Biochemist: Which surface of the target, phenyloxazoline synthase MbtB from Betaproteobacteria, does this 72-residue minibinder cover?

The target sequence is: MTERLTLALRVPDDHPAFPGHFPAQPILPGAALLDLIVEALRESLGRAPGALALASAKFLAPVGPGSQLSVTAVQTASGRWRCSAHDACGAKVAQCEFDWGGAA

The starting binder is: MRLKFLTKEEAKEFLEKYSDVTLEEIEKALSKTKTYFNHEAFIEELILPSGVAYLIAEPIGPDEYLFTLMER

This is the structural model for those sequences.
Amino acid sequence: MTERLTLALRVPDDHPAFPGHFPAQPILPGAALLDLIVEALRESLGRAPGALALASAKFLAPVGPGSQLSVTAVQTASGRWRCSAHDACGAKVAQCEFDWGGAA
Amino acid sequence: MRLKFLTKEEAKEFLEKYSDVTLEEIEKALSKTKTYFNHEAFIEELILPSGVAYLIAEPIGPDEYLFTLMER
């Protein structure tokens, strides 16, 4: 059975990655956005910390402080999770693929 | 998870110790993408004494890259 879920994610206004990234315009680094997405999915799925196997990440649009994102994650037939994040206007801002090693 | 932003020299040191991929190879792979937006990050798995980590590289401008260590 393929698992699918959607959740809301708000980027903290004061995320520690914003200082220095970047002068004149705060933009969340892609790695920091990825961390927020994975952590939110882990909590939503009730999975223990760790055992993450990161496969890919693509970043499509800038994400700033307080951004309201919709995260959709689908577990594929191979067991790999495929997820995407969309902003409040419906534009895709990120996508990534990962595995939870050692399944919950 | 724990994120640490790395200097270029720190990223090189991690790659030299824990990977067969060189910093130069990562920069070449990313050089095809010239914008910070609409890019695929280069992700290199590292097996550290502390456990599995990921070195994540992203283009942020012409010949300019952001390196992050993501530890579980």

Structural biologist: It covers an exposed strand, a neighbouring helix and nearby loops. Binder residues 38, 39 and 41 make backbone hydrogen bonds along that strand, at target Phe59 and Ala57. The binder's sheet lies over the helix around target Ala31 and Asp35. These structures and all the binding effects come from calculation, not experiment.

Biochemist: Each step modifies the best binder so far, our working design. What comes of tyrosine 36 to threonine, glutamate 40 to leucine, alanine 41 to serine and leucine 66 to glutamate?

Structural biologist: A large predicted loss, with no reliable placement of the binder. Its Leu66 rests against target His21 and Pro29, where burying a charge could be costly, but any of the substitutions may contribute.

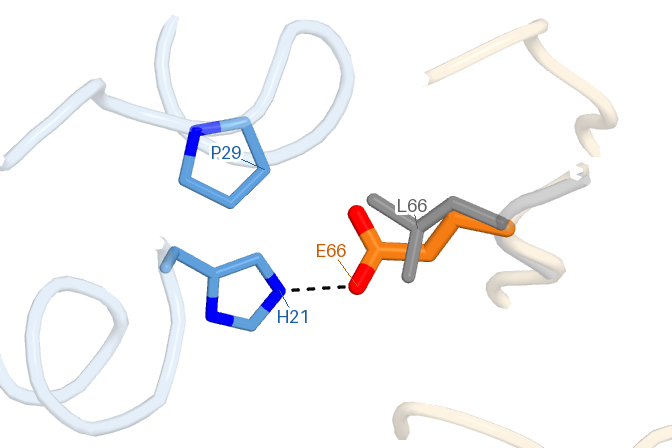
Leucine 66 to glutamate, with the old side chain gray, the new one orange, and target His21 and Pro29 blue. Dashes in these pictures mark polar contacts in a single prediction; the text goes by what most predictions agree on, which may be fewer bonds.

Biochemist: What about glutamate 40 to tryptophan?

Structural biologist: Predicted binding is essentially unchanged. Glutamate only grazes target Ser56, Ala57 and Lys58, whereas the broad indole lies against them, and binder Phe37 picks up target Leu60. The added contact brings no clear benefit, so it is not kept.

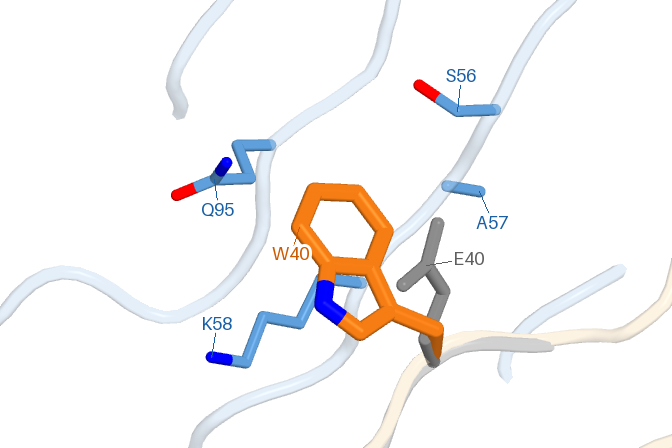
Glutamate 40 to tryptophan, beside target Ser56, Ala57, Lys58 and Gln95.

Biochemist: And leucine 3 to isoleucine, isoleucine 43 to phenylalanine, glutamate 58 to tyrosine and isoleucine 60 to glutamate?

Structural biologist: That variant underperforms badly in silico, and its position is uncertain. Binder Glu58 normally hydrogen-bonds to the backbone of target Gly30 and Ala31, at the start of a helix, where free amide groups suit a carboxylate. Tyrosine may spoil that arrangement, though this step doesn't isolate it.

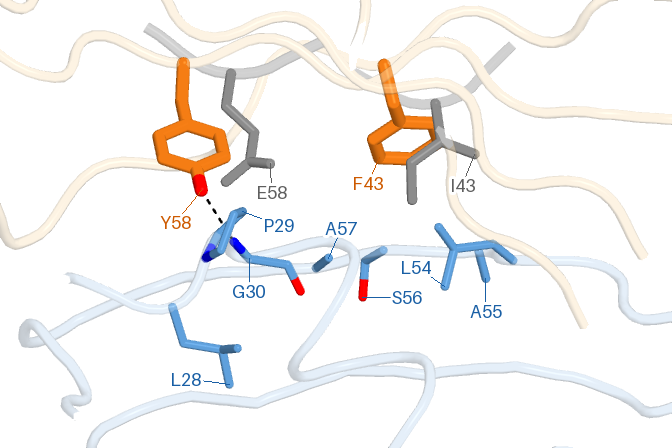
Glutamate 58 to tyrosine and isoleucine 43 to phenylalanine, with target Pro29, Gly30, Leu54 and Ser56.

Biochemist: Take asparagine 38 to serine, isoleucine 56 to glutamine, leucine 66 to tyrosine and threonine 68 to isoleucine.

Structural biologist: Predicted binding is greatly reduced, and no dependable complex emerges. Binder Ile56 and Thr68 both sit against target Ala31. Polar glutamine could be a poor partner for its methyl group, but the other changes cloud that inference.

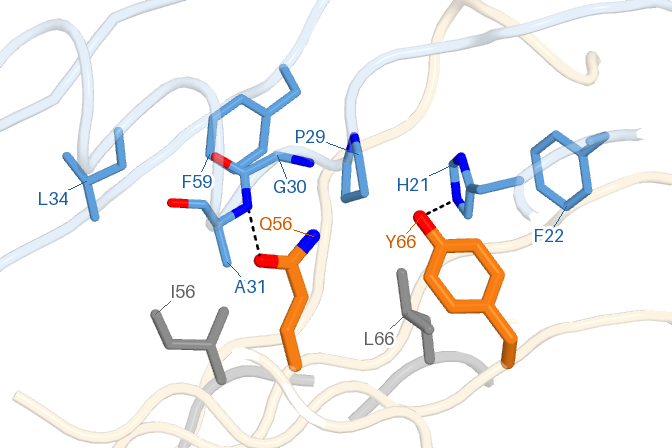
Isoleucine 56 to glutamine and leucine 66 to tyrosine, near target His21, Pro29 and Ala31.

Biochemist: How does tyrosine 54 to tryptophan fare?

Structural biologist: It performs about equally in silico. The tyrosine hydrogen-bonds to the backbone of target Leu52 and Leu54. Tryptophan gives up those bonds but spreads its packing from target Ala53 and Leu54 onto Leu52, perhaps an even trade here. Tyrosine stays.

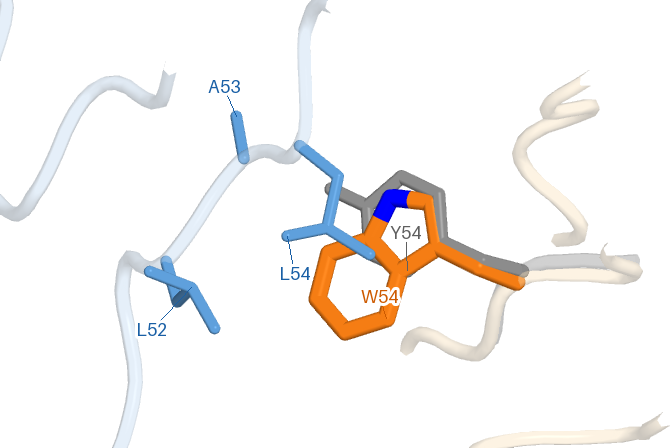
Tyrosine 54 to tryptophan, against target Leu52, Ala53 and Leu54.

Biochemist: And phenylalanine 37 to tyrosine?

Structural biologist: Predicted binding holds level, so the working design stays as it is. Either ring contacts target Ile27 and Pro62, while packing against target Ala61 gives way to a hydrogen bond between backbones.

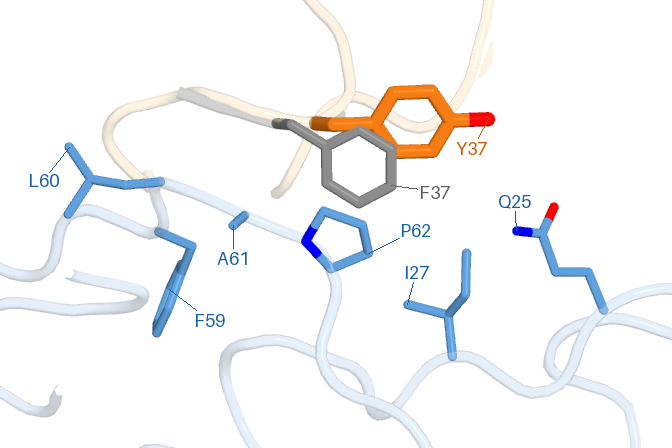
Phenylalanine 37 to tyrosine, among target Ile27, Ala61 and Pro62.

Biochemist: What follows from methionine 1 to tyrosine, phenylalanine 5 to valine, tyrosine 36 to isoleucine and isoleucine 43 to threonine?

Structural biologist: This is expected to be a weaker binder. Its Tyr1 bonds to the backbone of target Gly50 but lacks methionine's packing against Asp35 and Val38. Binder Val5 merely brushes target His21, where phenylalanine covers Ala17, His21 and Pro29. Binder Thr43 loses target Ser56, and binder Arg72 stops packing against target Leu52. Thinner packing overall is a plausible cause.

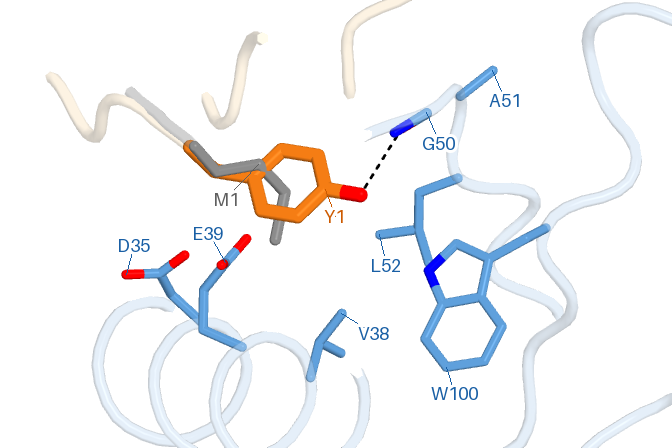
Methionine 1 to tyrosine, with target Asp35, Val38, Gly50 and Leu52.

Biochemist: Consider histidine 39 to tryptophan, glutamate 40 to methionine, tyrosine 54 to isoleucine and arginine 72 to isoleucine.

Structural biologist: Together they are predicted to destabilize the complex. The isoleucines forfeit hydrogen bonds to the backbone of target Leu52 and Leu54, and packing against target Ala53 and Leu34 disappears. Binder Trp39 preserves histidine's contacts, and new ones form with target Lys58 and Glu39, apparently without making up the difference.

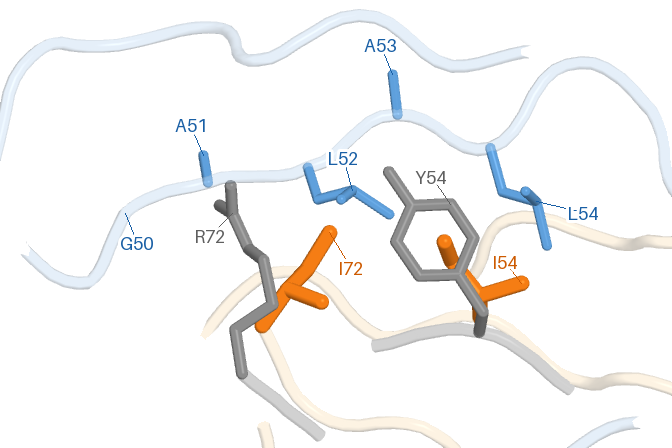
Arginine 72 to isoleucine and tyrosine 54 to isoleucine, along target Gly50 through Leu54.

Biochemist: What of methionine 1 to tyrosine, tyrosine 36 to lysine, tyrosine 54 to leucine and glutamate 58 to aspartate?

Structural biologist: Predicted binding falls sharply, leaving no trustworthy bound structure. Aspartate retains the charge but may be too short to reach target Gly30 and Ala31. The binder's contacts around target Leu52 are also at risk, so the cause remains open.

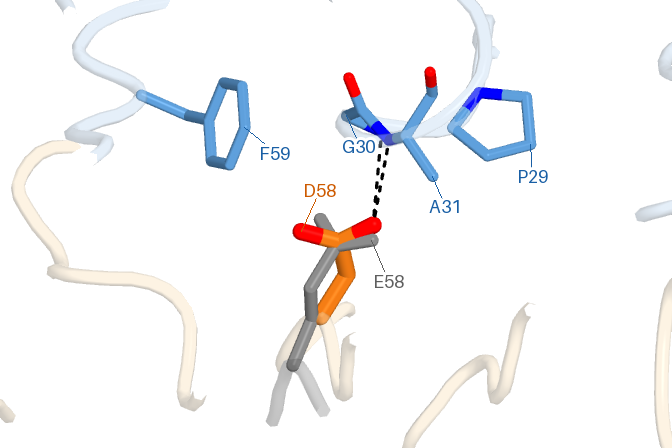
Glutamate 58 to aspartate, near target Pro29, Gly30, Ala31 and Phe59.

Biochemist: And threonine 68 to valine?

Structural biologist: There is no appreciable predicted change, and threonine remains. These similarly shaped side chains both meet target Ala31, suggesting that the hydroxyl matters little.

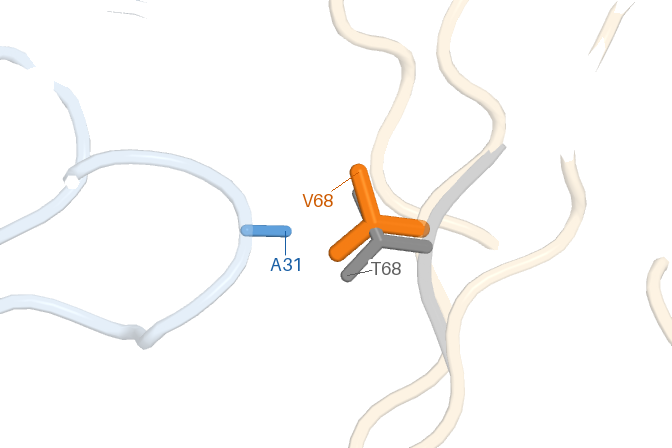
Threonine 68 to valine, beside target Ala31.

Biochemist: How about methionine 1 to tyrosine, phenylalanine 37 to methionine, tyrosine 54 to methionine and glutamate 58 to glutamine?

Structural biologist: A much weaker binder is expected, and it cannot be placed with confidence. The substitutions remove the rings facing target Pro62 and Ala53 and neutralize the charge at the start of the target helix. Their effects can't be separated.

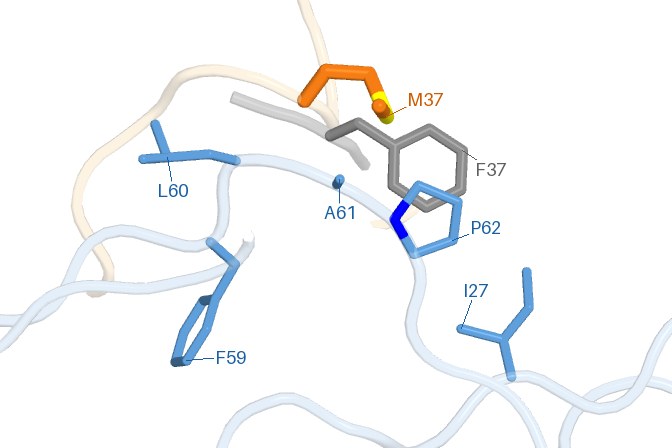
Phenylalanine 37 to methionine, with target Ile27, Ala61 and Pro62.

Biochemist: Suppose the step is phenylalanine 37 to tyrosine, histidine 39 to tyrosine, glutamate 40 to tryptophan and leucine 66 to phenylalanine.

Structural biologist: Predicted binding is improved, and this becomes the working design. Binder Tyr37 gains a backbone bond to target Ala61 while leaving Ile27, and binder Trp40 covers target Ser56 through Lys58. The new Tyr39 retains the contacts with target Phe59. Binder Phe66 keeps target His21 and Pro29, although binder Phe5 lets go of both. Since the substitutions at 37 and 40 are neutral separately, the gain may come from the others or from the combination.

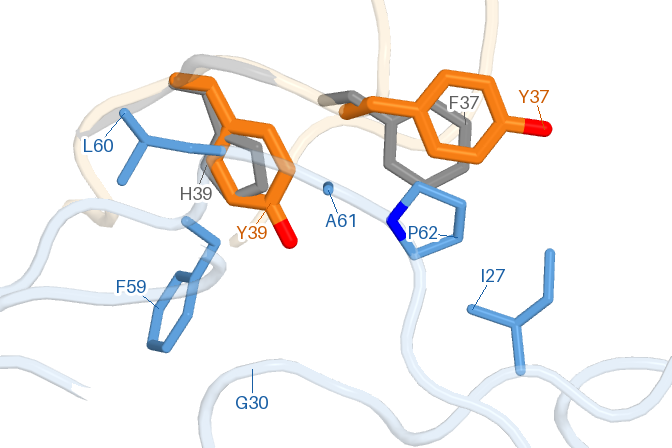
Phenylalanine 37 to tyrosine and histidine 39 to tyrosine, with target Ile27 and Phe59 through Pro62.

Biochemist: From there, what does tyrosine 39 to glutamate do?

Structural biologist: It gives a predicted loss. Glutamate only skims target Lys58 and Phe59, without tyrosine's packing or backbone bond to Phe59. Binder Tyr37 also loses its bond to target Ala61 amid other contact shifts. A ring seems to suit this nonpolar spot better than a charge.

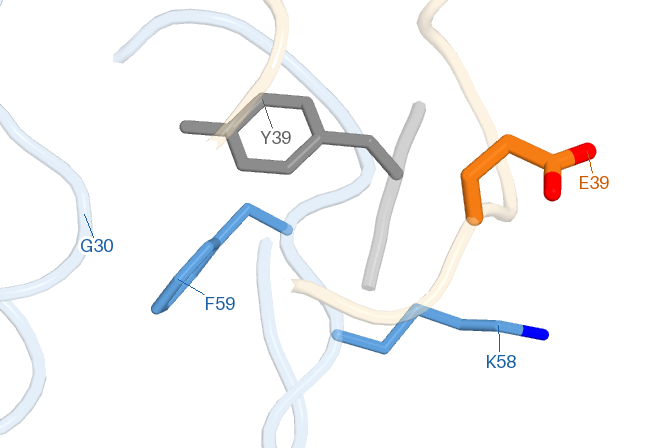
Tyrosine 39 to glutamate, near target Gly30, Lys58 and Phe59.

Biochemist: And leucine 3 to phenylalanine, asparagine 38 to serine, tyrosine 39 to alanine and tryptophan 40 to valine?

Structural biologist: That set is predicted to destabilize the complex severely. Binder Phe3 adds contact with target Ala31, but the smaller loop residues lose their hold on target Ser56, Phe59 and Leu60, and the backbone bond to target Ala61 goes. Loosening this loop probably outweighs the packing gained elsewhere.

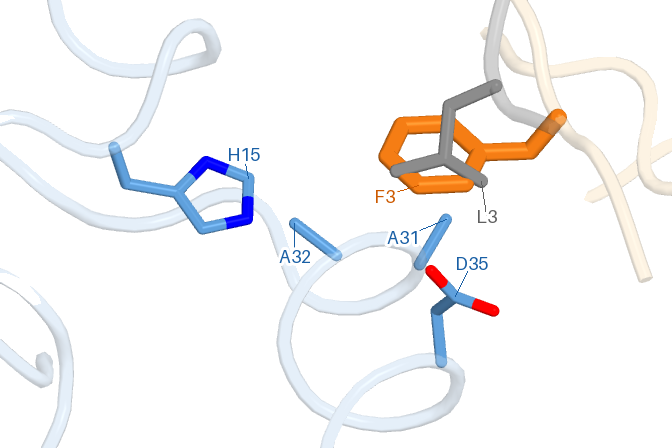
Leucine 3 to phenylalanine, with target His15, Ala31, Ala32 and Asp35.

Biochemist: What does tyrosine 54 to tryptophan do in this working design?

Structural biologist: It outperforms tyrosine in silico and is carried forward. The indole covers the same target residues, Leu52 through Leu54, without tyrosine's hydrogen bonds. Meanwhile binder Met1 gains a bond to target Asp35, and binder Arg72 one to target Gly50, though binder Ile43 leaves target Leu54. Those adjustments may explain the gain. The same substitution is neutral in the starting binder, so its value appears to depend on context.

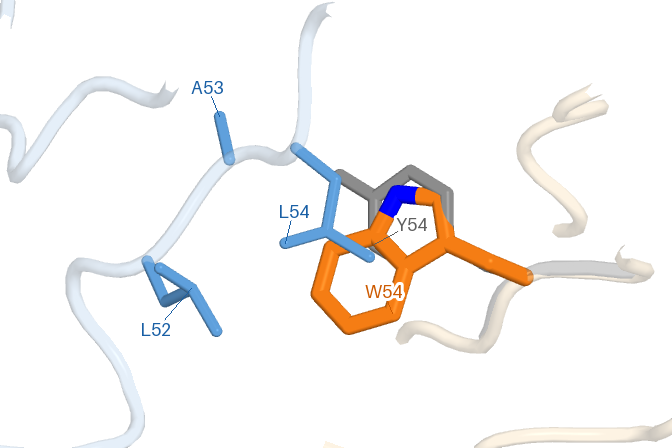
Tyrosine 54 to tryptophan, alongside target Leu52, Ala53 and Leu54.

Biochemist: What happens with methionine 70 to phenylalanine?

Structural biologist: The predicted loss is large. Methionine touches target Asp35, and the ring additionally reaches Leu34, Leu52 and Leu54. Yet hydrogen bonds vanish between binder Met1 and target Asp35, and between binder Tyr37 and target Leu60. The rigid ring may shift how the binder sits.

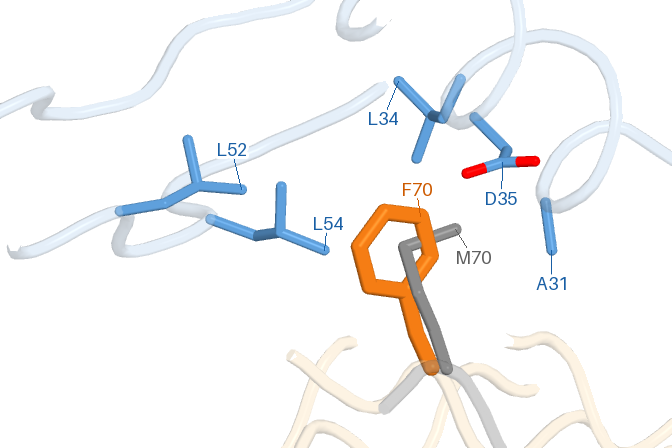
Methionine 70 to phenylalanine, among target Leu34, Asp35, Leu52 and Leu54.

Biochemist: And tyrosine 39 to alanine by itself?

Structural biologist: Predicted binding is reduced. The backbone bond to target Phe59 survives, but the ring's packing is gone, and new contacts from binder Asn38 and Glu58 don't rescue it. That suggests the side chain itself contributes.

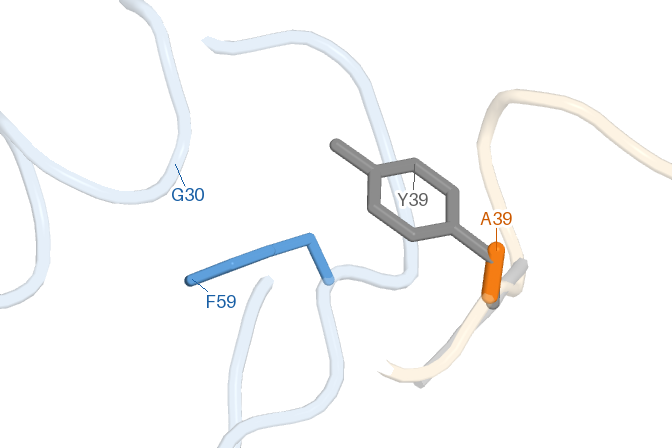
Tyrosine 39 to alanine, beside target Gly30 and Phe59.

Biochemist: How does alanine 41 to isoleucine turn out?

Structural biologist: It underperforms by a wide margin in silico. Isoleucine keeps the backbone bond to target Ala57 and the contact with Phe59, and adds packing against Ala57. However, binder Met1 and Tyr37 lose their bonds to target Asp35 and Leu60, respectively. There may be too little room for a branched side chain.

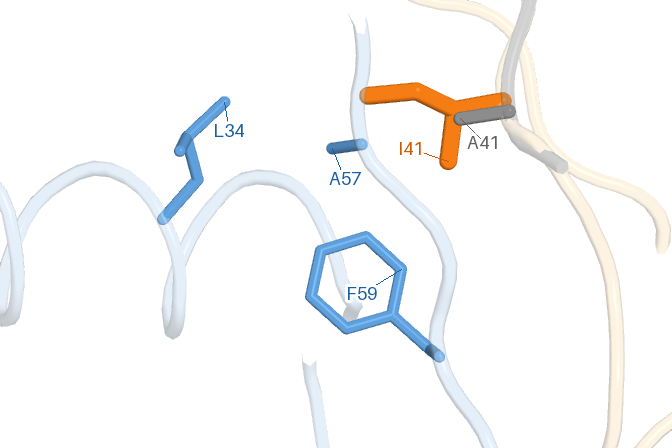
Alanine 41 to isoleucine, with target Leu34, Ala57 and Phe59.

Biochemist: What about methionine 1 to isoleucine, glutamate 58 to arginine, isoleucine 60 to leucine and phenylalanine 66 to asparagine?

Structural biologist: Expected binding is far weaker, with no well-defined docking. Arginine brings a positive charge to a helix end that generally prefers a negative one, and asparagine removes the ring facing target His21 and Pro29. Both are plausible causes, but neither is isolated.

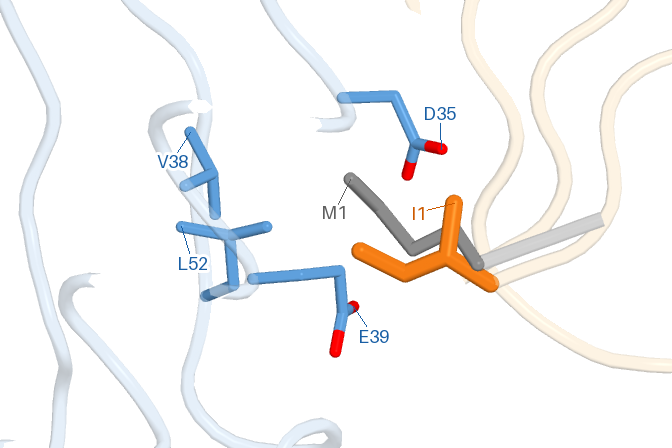
Methionine 1 to isoleucine, with the variant laid onto the earlier design's pose, near target Asp35, Val38, Glu39 and Leu52.

Biochemist: Which design comes out best overall?

Structural biologist: The one carrying phenylalanine 37 to tyrosine, histidine 39 to tyrosine, glutamate 40 to tryptophan, tyrosine 54 to tryptophan and leucine 66 to phenylalanine. Its predicted binding is greatly improved over the start, and its interface is confidently modelled.

Its sequence is: MRLKFLTKEEAKEFLEKYSDVTLEEIEKALSKTKTYYNYWAFIEELILPSGVAWLIAEPIGPDEYFFTLMER

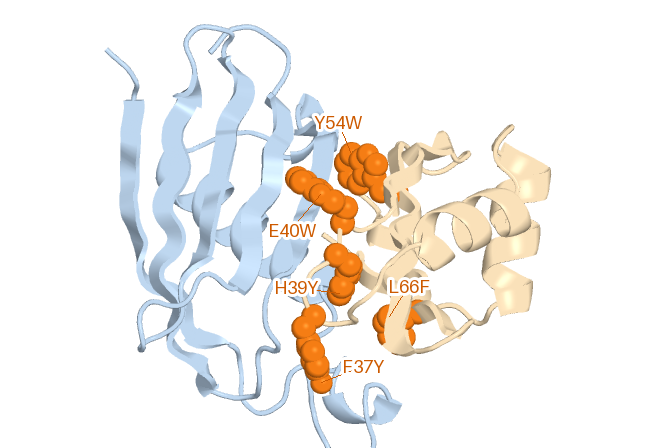
The whole final complex, with the target pale blue, the binder pale orange and the side chains that differ from the start as orange spheres.

Biochemist: So what does this target want from a binder?

Structural biologist: The predictions favor a loop at binder positions 37 to 41 that pairs with the target backbone from Ala57 to Ala61. Single substitutions support a ring at 39, against target Phe59, and a small alanine at 41. Tyrosine at 37, tryptophan at 40 and phenylalanine at 66 are supported only as a group with Tyr39, and in that setting binder position 54 prefers tryptophan.

Over the target helix, they favor flexible methionine at binder position 70, while 68 accepts threonine or valine. Binder Glu58 looks worth keeping at the helix start, as do Met1 and Arg72 around target Leu52, although none is substituted alone. The things to avoid are glutamate or alanine at 39, isoleucine at 41 and phenylalanine at 70. The latter two show that a side chain can touch more of the target and still weaken predicted binding.